# Side-chain substitutions in a minibinder against lectin MVL

The target was the carbohydrate-binding protein MVL from Ahniella affigens, in a sequence that may represent one domain.

Target sequence: MRTGLNEGNPESTFKIRVPAGFLSNNDEAQALGPRIAAARQGRFTGKWTTVLPGEMSVVEVELSTKTSGSNTFKTDVLAGPIRSNEEAQKIGPNLAASYGGRFTGQWNTIVVGVMSVIQVEFTF

The binding site spanned strands bearing F14, F73 and F122, a loop running from T65 to N71, the helical residues R40 and Y99, and the terminal F124. The binder had 82 residues and three helices.

Starting design: SRREFRRKLRRYQIVFRHIRIAFQNGIVSLEDVLRGVRGLRSKVLGALSNADDDDDEDDIERMEQLLQDILDLEADIAKELQ

Folding the sequences together gives this model.
């Protein structure tokens, strides 16, 4: 189900409809809507509708598409035993690519002779 | 395009999986996990905002599900930071 139409806005927001339980009237919706929206880290637009009388209403919540985070993420992935930095630098790039990311050059042994990790950066 | 949307969906699903694993296992600081999940949320929202009638309905549903999963994870991370 499509959640909204928000085309052409450079500051880009996206509207979703969030279940609120049955709302009897506008006063109740305006009182509860802001809390429901905040739980989704969004803003209540003031718009709402009953979708099942006596049972369910939805409130319209606006979410920002503006980034407040990173376009990359670094984490460790399992690499099998690695015995030296020379080995890590040799196998790391291809192994990181198999996870869908890039080897950062950083690595660490978790259990000597058994398991090491390499640090992989994912870009998105 | 349909192909571009699907490529983004696959990419964002991979990234989400790694963020979730990193959070669940304490591999990455809560600050960095939160920064990552917020960035991913912005990308997923952007993709959904640009979706049109040419895109595959099933892929759109999968992206919407990913958004829900992202919002849930973000809430869990925020709770841990309290």
């Amino acid at each position: 189900m499509r959640t909204g139409l928000n085309e052409g806005n450079p500051e880009s927001t996206f509207k979703i409809r969030v279940p609120a339980g049955f709302l009897s009237n506008n006063d109740e919706a305006q009182a509860l809507g802001p809390r429901i929206a905040a739980a989704r880290q969004g803003r209540f637009t003031g718009k709402w509708t009953t979708v099942l009388p006596g049972e369910m209403s939805v409130v319209e919540v606006e979410l920002s598409t503006k980034t407040s985070g990173s376009n990359t993420f670094k984490t460790d992935v399992l690499a099998g035993p690695i015995r030296s930095n020379e080995e890590a630098q040799k196998i790391g790039p291809n192994l990181a690519a198999s996870y869908g990311g890039r080897f950062t050059g950083q690595w660490n042994t978790i259990v000597v002779g058994v398991m090491s990790v390499i640090q992989v950066e994912f870009t998105f | 395009s349909r192909r571009e949307f699907r490529r983004k969906l696959r990419r964002y699903q991979i990234v989400f999986r790694h963020i979730r694993i990193a959070f669940q296992n304490g591999i990455v600081s809560l600050e960095d996990v939160l920064r990552g999940v917020r960035g991913l949320r912005s990308k997923v929202l952007g993709a959904l905002s640009n979706a049109d009638d040419d895109d595959d309905e099933d892929d759109i549903e999968r992206m919407e599900q990913l958004l829900q999963d992202i919002l849930d994870l973000e809430a869990d991370i925020a709770k841990e930071l309290q």

All structures and binding effects were computed rather than measured, and the predictions may be mistaken. Each mutant was made from, and compared with, the best design so far, called the working design. Residues belong to the binder unless assigned to the target.

## Mutant 1: E64→D + Q68→A

E64→D + Q68→A was predicted to be harmful. On helix 3, E64 had hydrogen-bonded to the backbone of target T3, and Q68 to target R40. Neither replacement made a lasting contact, probably for lack of reach. The starting design was retained.

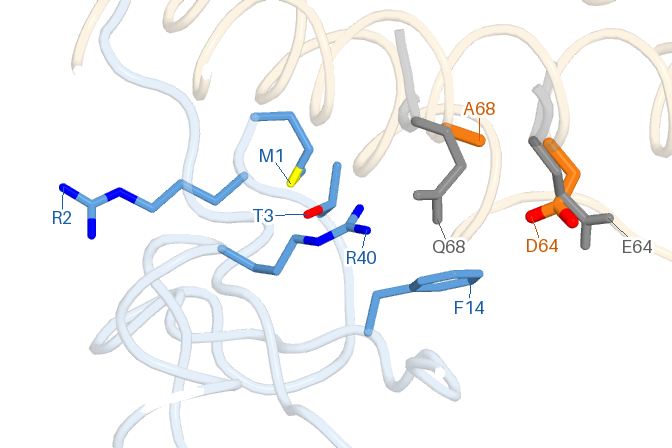
E64→D + Q68→A near target T3 and R40, with old side chains gray, new ones orange and target residues blue. In every panel, a dashed line is a polar contact in that particular model; the discussion ignores those that don't recur across predictions.

## Mutant 2: H18→F + L45→I

Binding was predicted to be boosted by H18→F + L45→I. On helix 1, F18 kept the histidine's contacts with target Y99 and F122 and added T75 and V77, suggesting that a nonpolar ring suited this largely hydrophobic patch. On helix 2, the β-branched I45 exchanged target F14 for T13 and S64 while keeping L63 and T65. The pair became part of the working design.

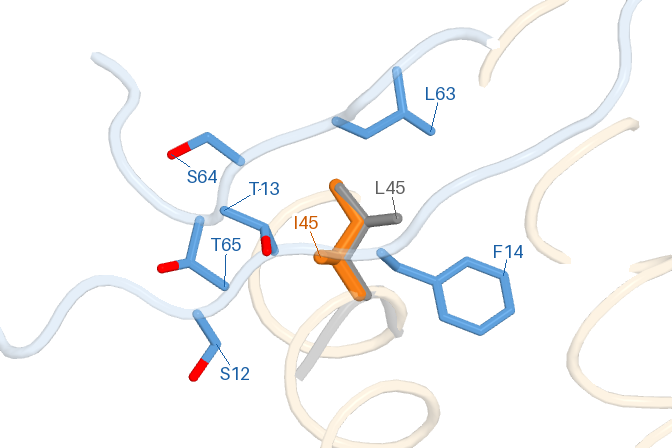
L45→I beside target T13, F14, L63, S64 and T65.

## Mutant 3: R41→A + L67→Y

R41→A + L67→Y was predicted to diminish binding sharply. Alanine on helix 2 gave up the arginine's hydrogen bond to the backbone of target R40 and its packing against Q41. On helix 3, Y67 bonded to the backbone of target S64 but lost the leucine's contact with F14. The new polar bond apparently did not repay these losses.

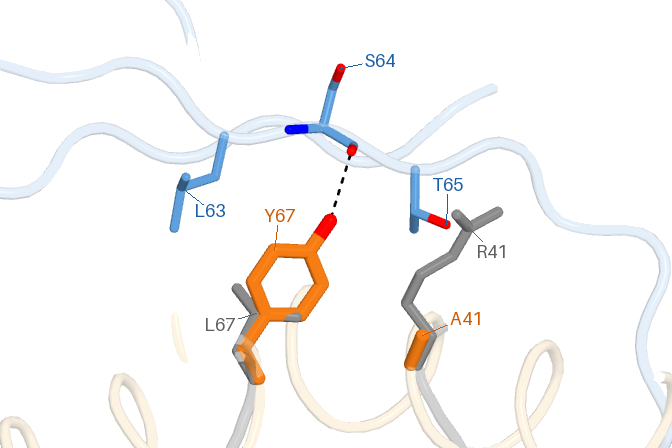
R41→A + L67→Y near target L63, S64 and T65, with the old binder laid onto the new pose.

## Mutant 4: R41→L + S42→Q

A large drop in binding was predicted for R41→L + S42→Q. Leucine, lacking a side-chain hydrogen-bond donor, found no stable partner. S42 had bonded to the backbone of target T65, whereas the longer glutamine only grazed that loop. Both polar attachments were thus removed together.

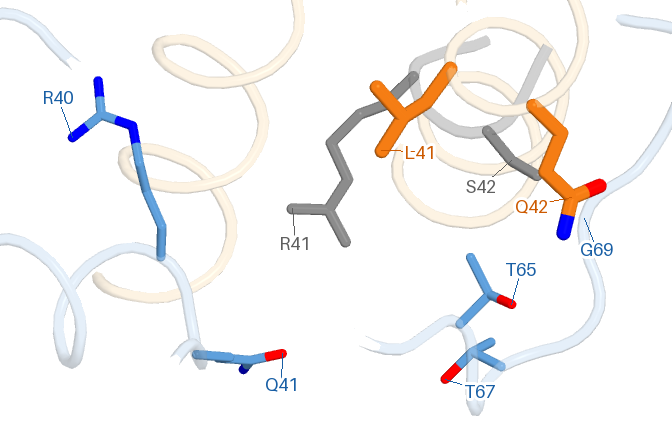
R41→L + S42→Q near target R40, Q41, T65, T67 and G69.

## Mutant 5: L48→Y + E74→R

L48→Y + E74→R was predicted to be very harmful. L48 on helix 2 had rested against target F14, while E74 on helix 3 had only brushed target Q41. The mutant could not be placed reliably on the target, so neither the added bulk nor the charge reversal could be blamed from its contacts.

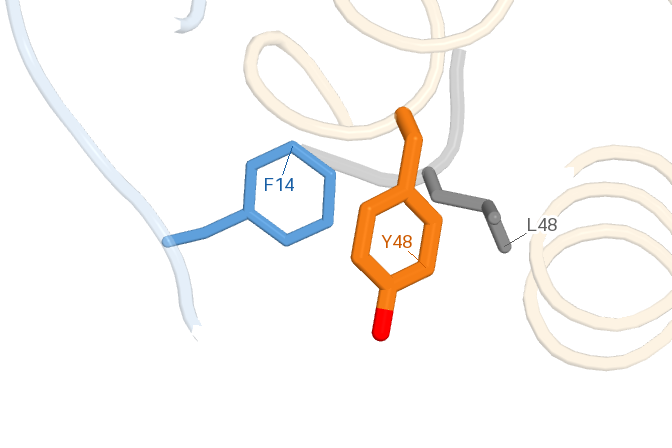
L48→Y beside target F14.

## Mutant 6: K43→I + I45→T

With K43→I + I45→T, binding was predicted to diminish. I43 lay against target F124, as lysine had. The smaller, polar T45 touched target F14 but abandoned T13, L63, S64 and T65, and S42 lost its backbone bond. Branching alone therefore seemed insufficient at position 45.

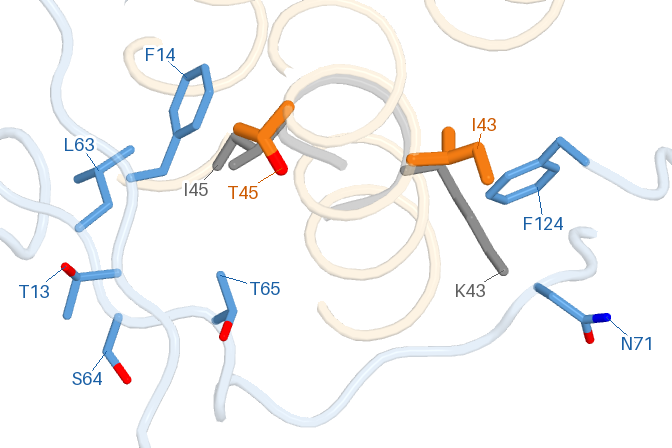
K43→I + I45→T among target T13, F14, L63, T65 and F124.

## Mutant 7: D32→E + L71→P

The prediction for D32→E + L71→P was a harmful effect. Either acid at position 32 made only glancing contact with target F73. Proline lost the packing of L71 against target L63 and, having no backbone amide hydrogen, may also have distorted helix 3.

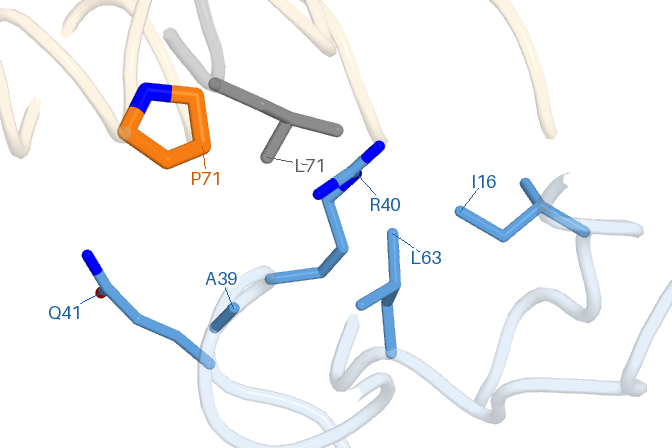
L71→P near target A39, R40, Q41 and L63.

## Mutant 8: I19→M + S42→N

I19→M + S42→N was predicted to be helpful. The flexible methionine on helix 1 kept target F73 and also reached F124. N42 still lay against target T65 but bonded to the backbone of T67, which R38 and R41 now contacted too. Better aromatic packing, a closer fit to the loop, or both could account for the gain, and both substitutions were carried forward.

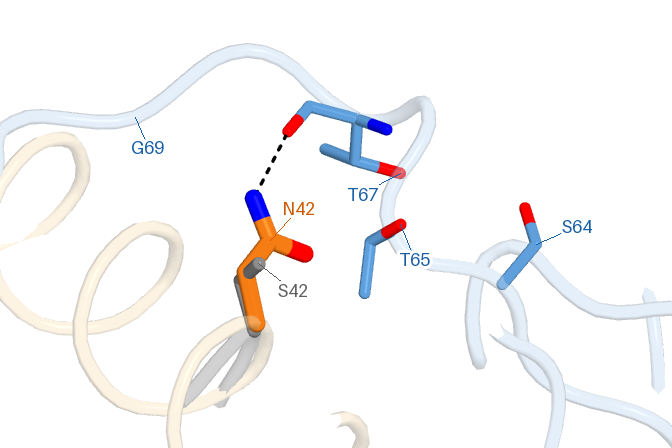
S42→N beside target S64, T65, T67 and G69.

## Mutant 9: G46→E + Q68→L

G46→E + Q68→L was predicted to boost binding. Q68, which by now touched target I16 and bonded to the backbone of R17, gave way to a leucine packed against I16 and V18, a reasonable match for these aliphatic strand residues. E46 hardly met the target, although replacing glycine may have steadied helix 2. This mutant became the working design.

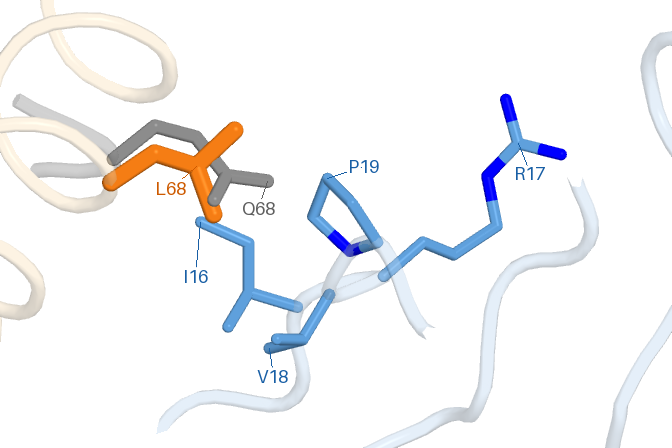
Q68→L beside target I16, R17, V18 and P19.

## Mutant 10: R35→D + L71→E

R35→D + L71→E was predicted to diminish binding greatly. D35 on helix 2 preserved the backbone-to-backbone bond with target S70. E71 stayed against target R40 and L63 and formed a salt bridge with R40, while L68 lost target V18. The contacts explained little of so large a drop, though placing a charge against target L63 may have carried a desolvation cost.

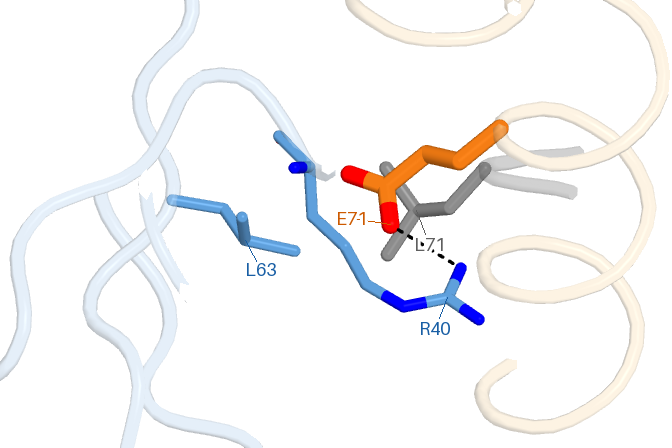
L71→E beside target R40 and L63.

## Mutant 11: N42→S + L68→D

A harmful effect was predicted for N42→S + L68→D. Serine still bonded to target T67 but no longer packed against T65. D68 left target I16 and V18 for a salt bridge with R40, and I45 shifted from target S12 and T13 toward F14. The ion pair appeared to be a poor exchange for the lost packing.

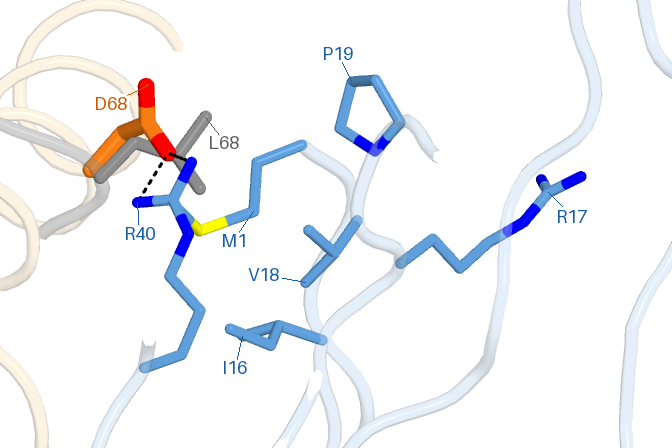
L68→D near target M1, I16, V18 and R40.

## Mutant 12: F18→H + I45→L

F18→H + I45→L, which restored two starting residues, was predicted to be strongly harmful. H18 lost target T75 and V77, and L45 touched only target F14 in place of S12, T13, L63 and T65. This mirrored mutant 2 and supported the value of that pair without separating its members.

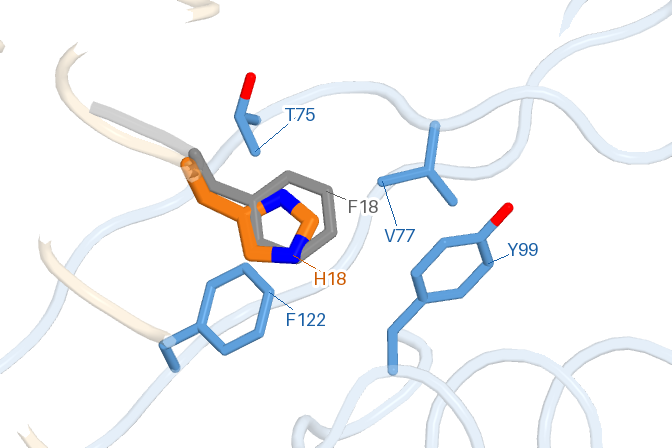
F18→H beside target T75, V77, Y99 and F122.

## Mutant 13: I14→F + E64→A

Binding was predicted to diminish steeply with I14→F + E64→A. I14 on helix 1 had packed against target Y99, which the larger phenylalanine scarcely touched. A64 retained the glutamate's contact with target F14. Elsewhere, R35 and N42 lost their bonds to the backbone of target S70 and T67 as other bonds formed, suggesting a less favorable seating on the loop.

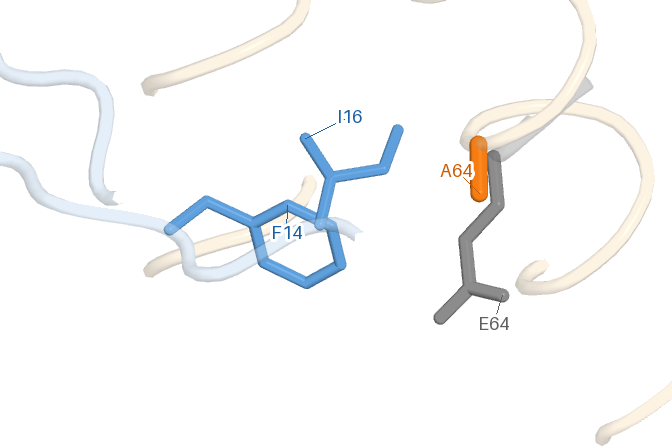
E64→A beside target F14 and I16.

## Mutant 14: F18→H + R35→E

F18→H + R35→E was predicted to be harmful. E35 kept the backbone bond to target S70, while histidine again lost target T75 and V77. The lost packing was the likelier cause, although the charge reversal could have contributed. The milder decline than in mutant 12 hinted that retaining I45 mattered too.

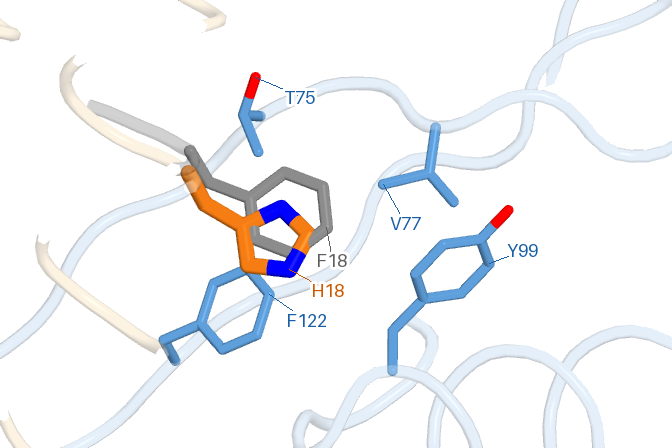
F18→H with target T75, V77, Y99 and F122.

## Mutant 15: E64→Q + L67→K

For E64→Q + L67→K, the predicted effect was severely harmful. E64 had touched target F14, and L67 had nestled among target F14, I16 and L63; neither replacement held a contact. Lysine was the more obvious mismatch, since its charge is costly to bury among hydrocarbon side chains.

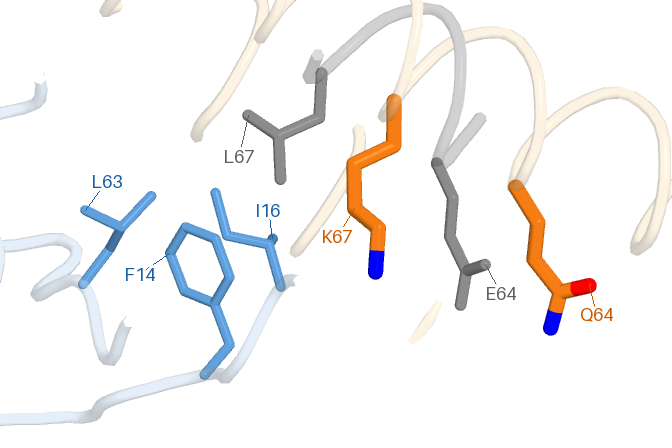
E64→Q + L67→K near target F14, I16 and L63.

## Mutant 16: I14→H + L71→E

I14→H + L71→E was predicted to diminish binding. H14 traded packing against target Y99 for a bond to its backbone. As in mutant 10, E71 formed a salt bridge with target R40 while L68 lost target V18. In neither pairing did that bridge yield a net benefit.

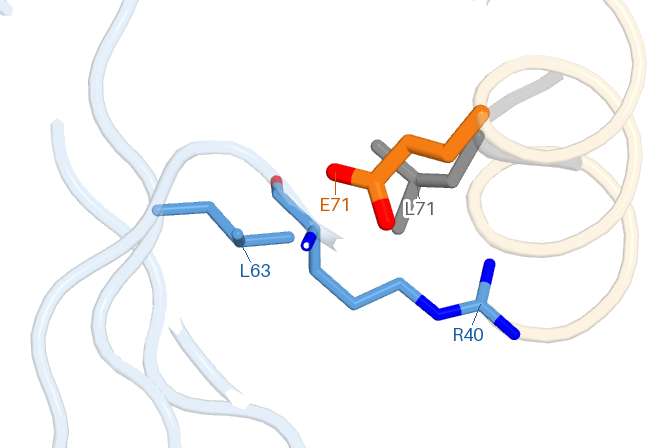
L71→E with target R40 and L63.

## Mutant 17: L71→V + A75→I

Weaker binding was predicted for L71→V + A75→I. The shorter valine kept target R40 but no longer reached L63. One turn along helix 3, I75 packed against target R40 and Q41, where alanine had made little contact, but this apparently did not compensate. Two β-branched residues may also have weakened the helix.

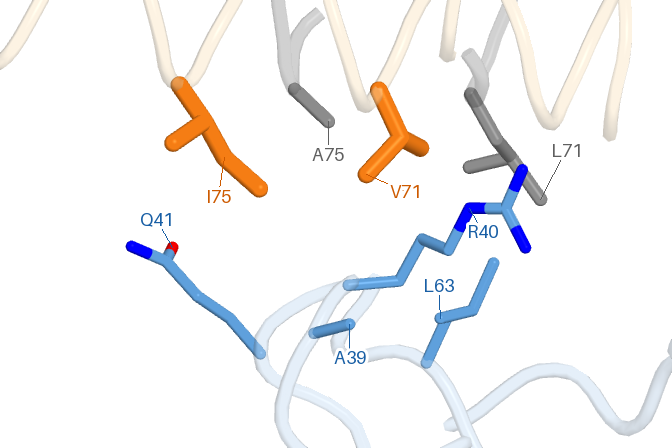
L71→V + A75→I near target A39, R40, Q41 and L63.

## Mutant 18: R35→K + S49→P

R35→K + S49→P was predicted to be harmful. Lysine preserved the charge and the backbone bond to target S70. P49 pressed against target F14, which serine had only skimmed, but I45 lost target S12 and T13 and N42 lost T65. Proline may have disturbed this end of helix 2.

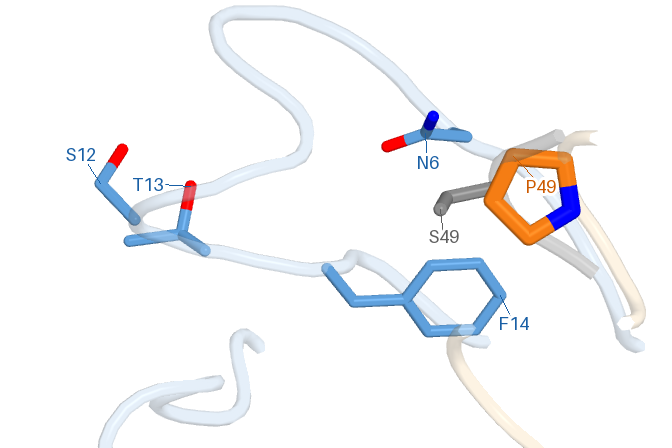
S49→P near target S12, T13 and F14.

## Mutant 19: F18→Y + L67→F

F18→Y + L67→F was predicted to diminish binding substantially. Both replacements kept their predecessors' partners, yet I45 slid from target S12 and T13 toward F14, and N42 lost target T65. A ring at position 67 may have crowded its neighbors, or the hydroxyl of Y18 may have suited its patch poorly; the contacts did not decide the matter.

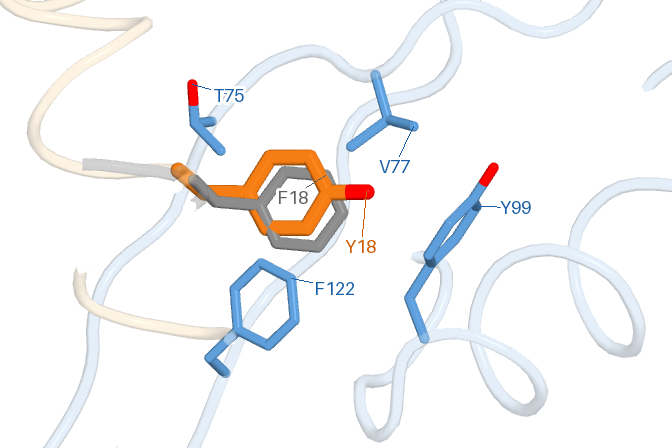
F18→Y beside target T75, V77, Y99 and F122.

## The final design and what the target favored

Mutant 9 was the best design overall, with a confidently modelled interface and much better predicted binding than the start. It carried H18→F + I19→M + S42→N + L45→I + G46→E + Q68→L.

Final design: SRREFRRKLRRYQIVFRFMRIAFQNGIVSLEDVLRGVRGLRNKVIEALSNADDDDDEDDIERMEQLLLDILDLEADIAKELQ

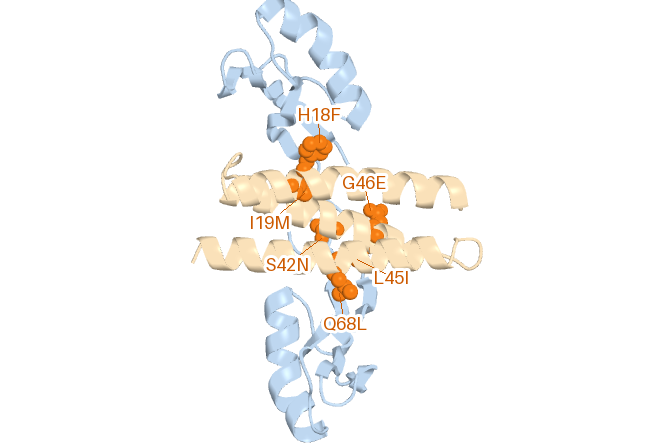
The whole final complex, with the target pale blue, the binder pale orange and side chains that differ from the start as orange spheres.

Because substitutions came in pairs, preferences at single positions remained inferences. On helix 1, the predictions favored nonpolar side chains for the target's aromatic surface: isoleucine at 14 against Y99, phenylalanine at 18 against T75, V77, Y99 and F122, and methionine at 19 against F73 and F124.

On helix 2, they favored arginine at 41 and asparagine at 42 to hydrogen-bond with target T67, isoleucine at 45 against target S12, T13, L63 and T65, and leucine at 48 against target F14. Position 35 held target S70 through its backbone, although no mutant replacing its arginine improved. On helix 3, they favored keeping E64 and placing leucines at 67, 68 and 71 over target F14, I16, V18 and L63.

The predictions argued against charges at those three leucines, even with a salt bridge to target R40 on offer, and against aromatic rings at 48 or 67, histidine at 18 and prolines in the helices. Overall, they favored closely fitted hydrophobic side chains, with polar groups placed to meet the target's loop.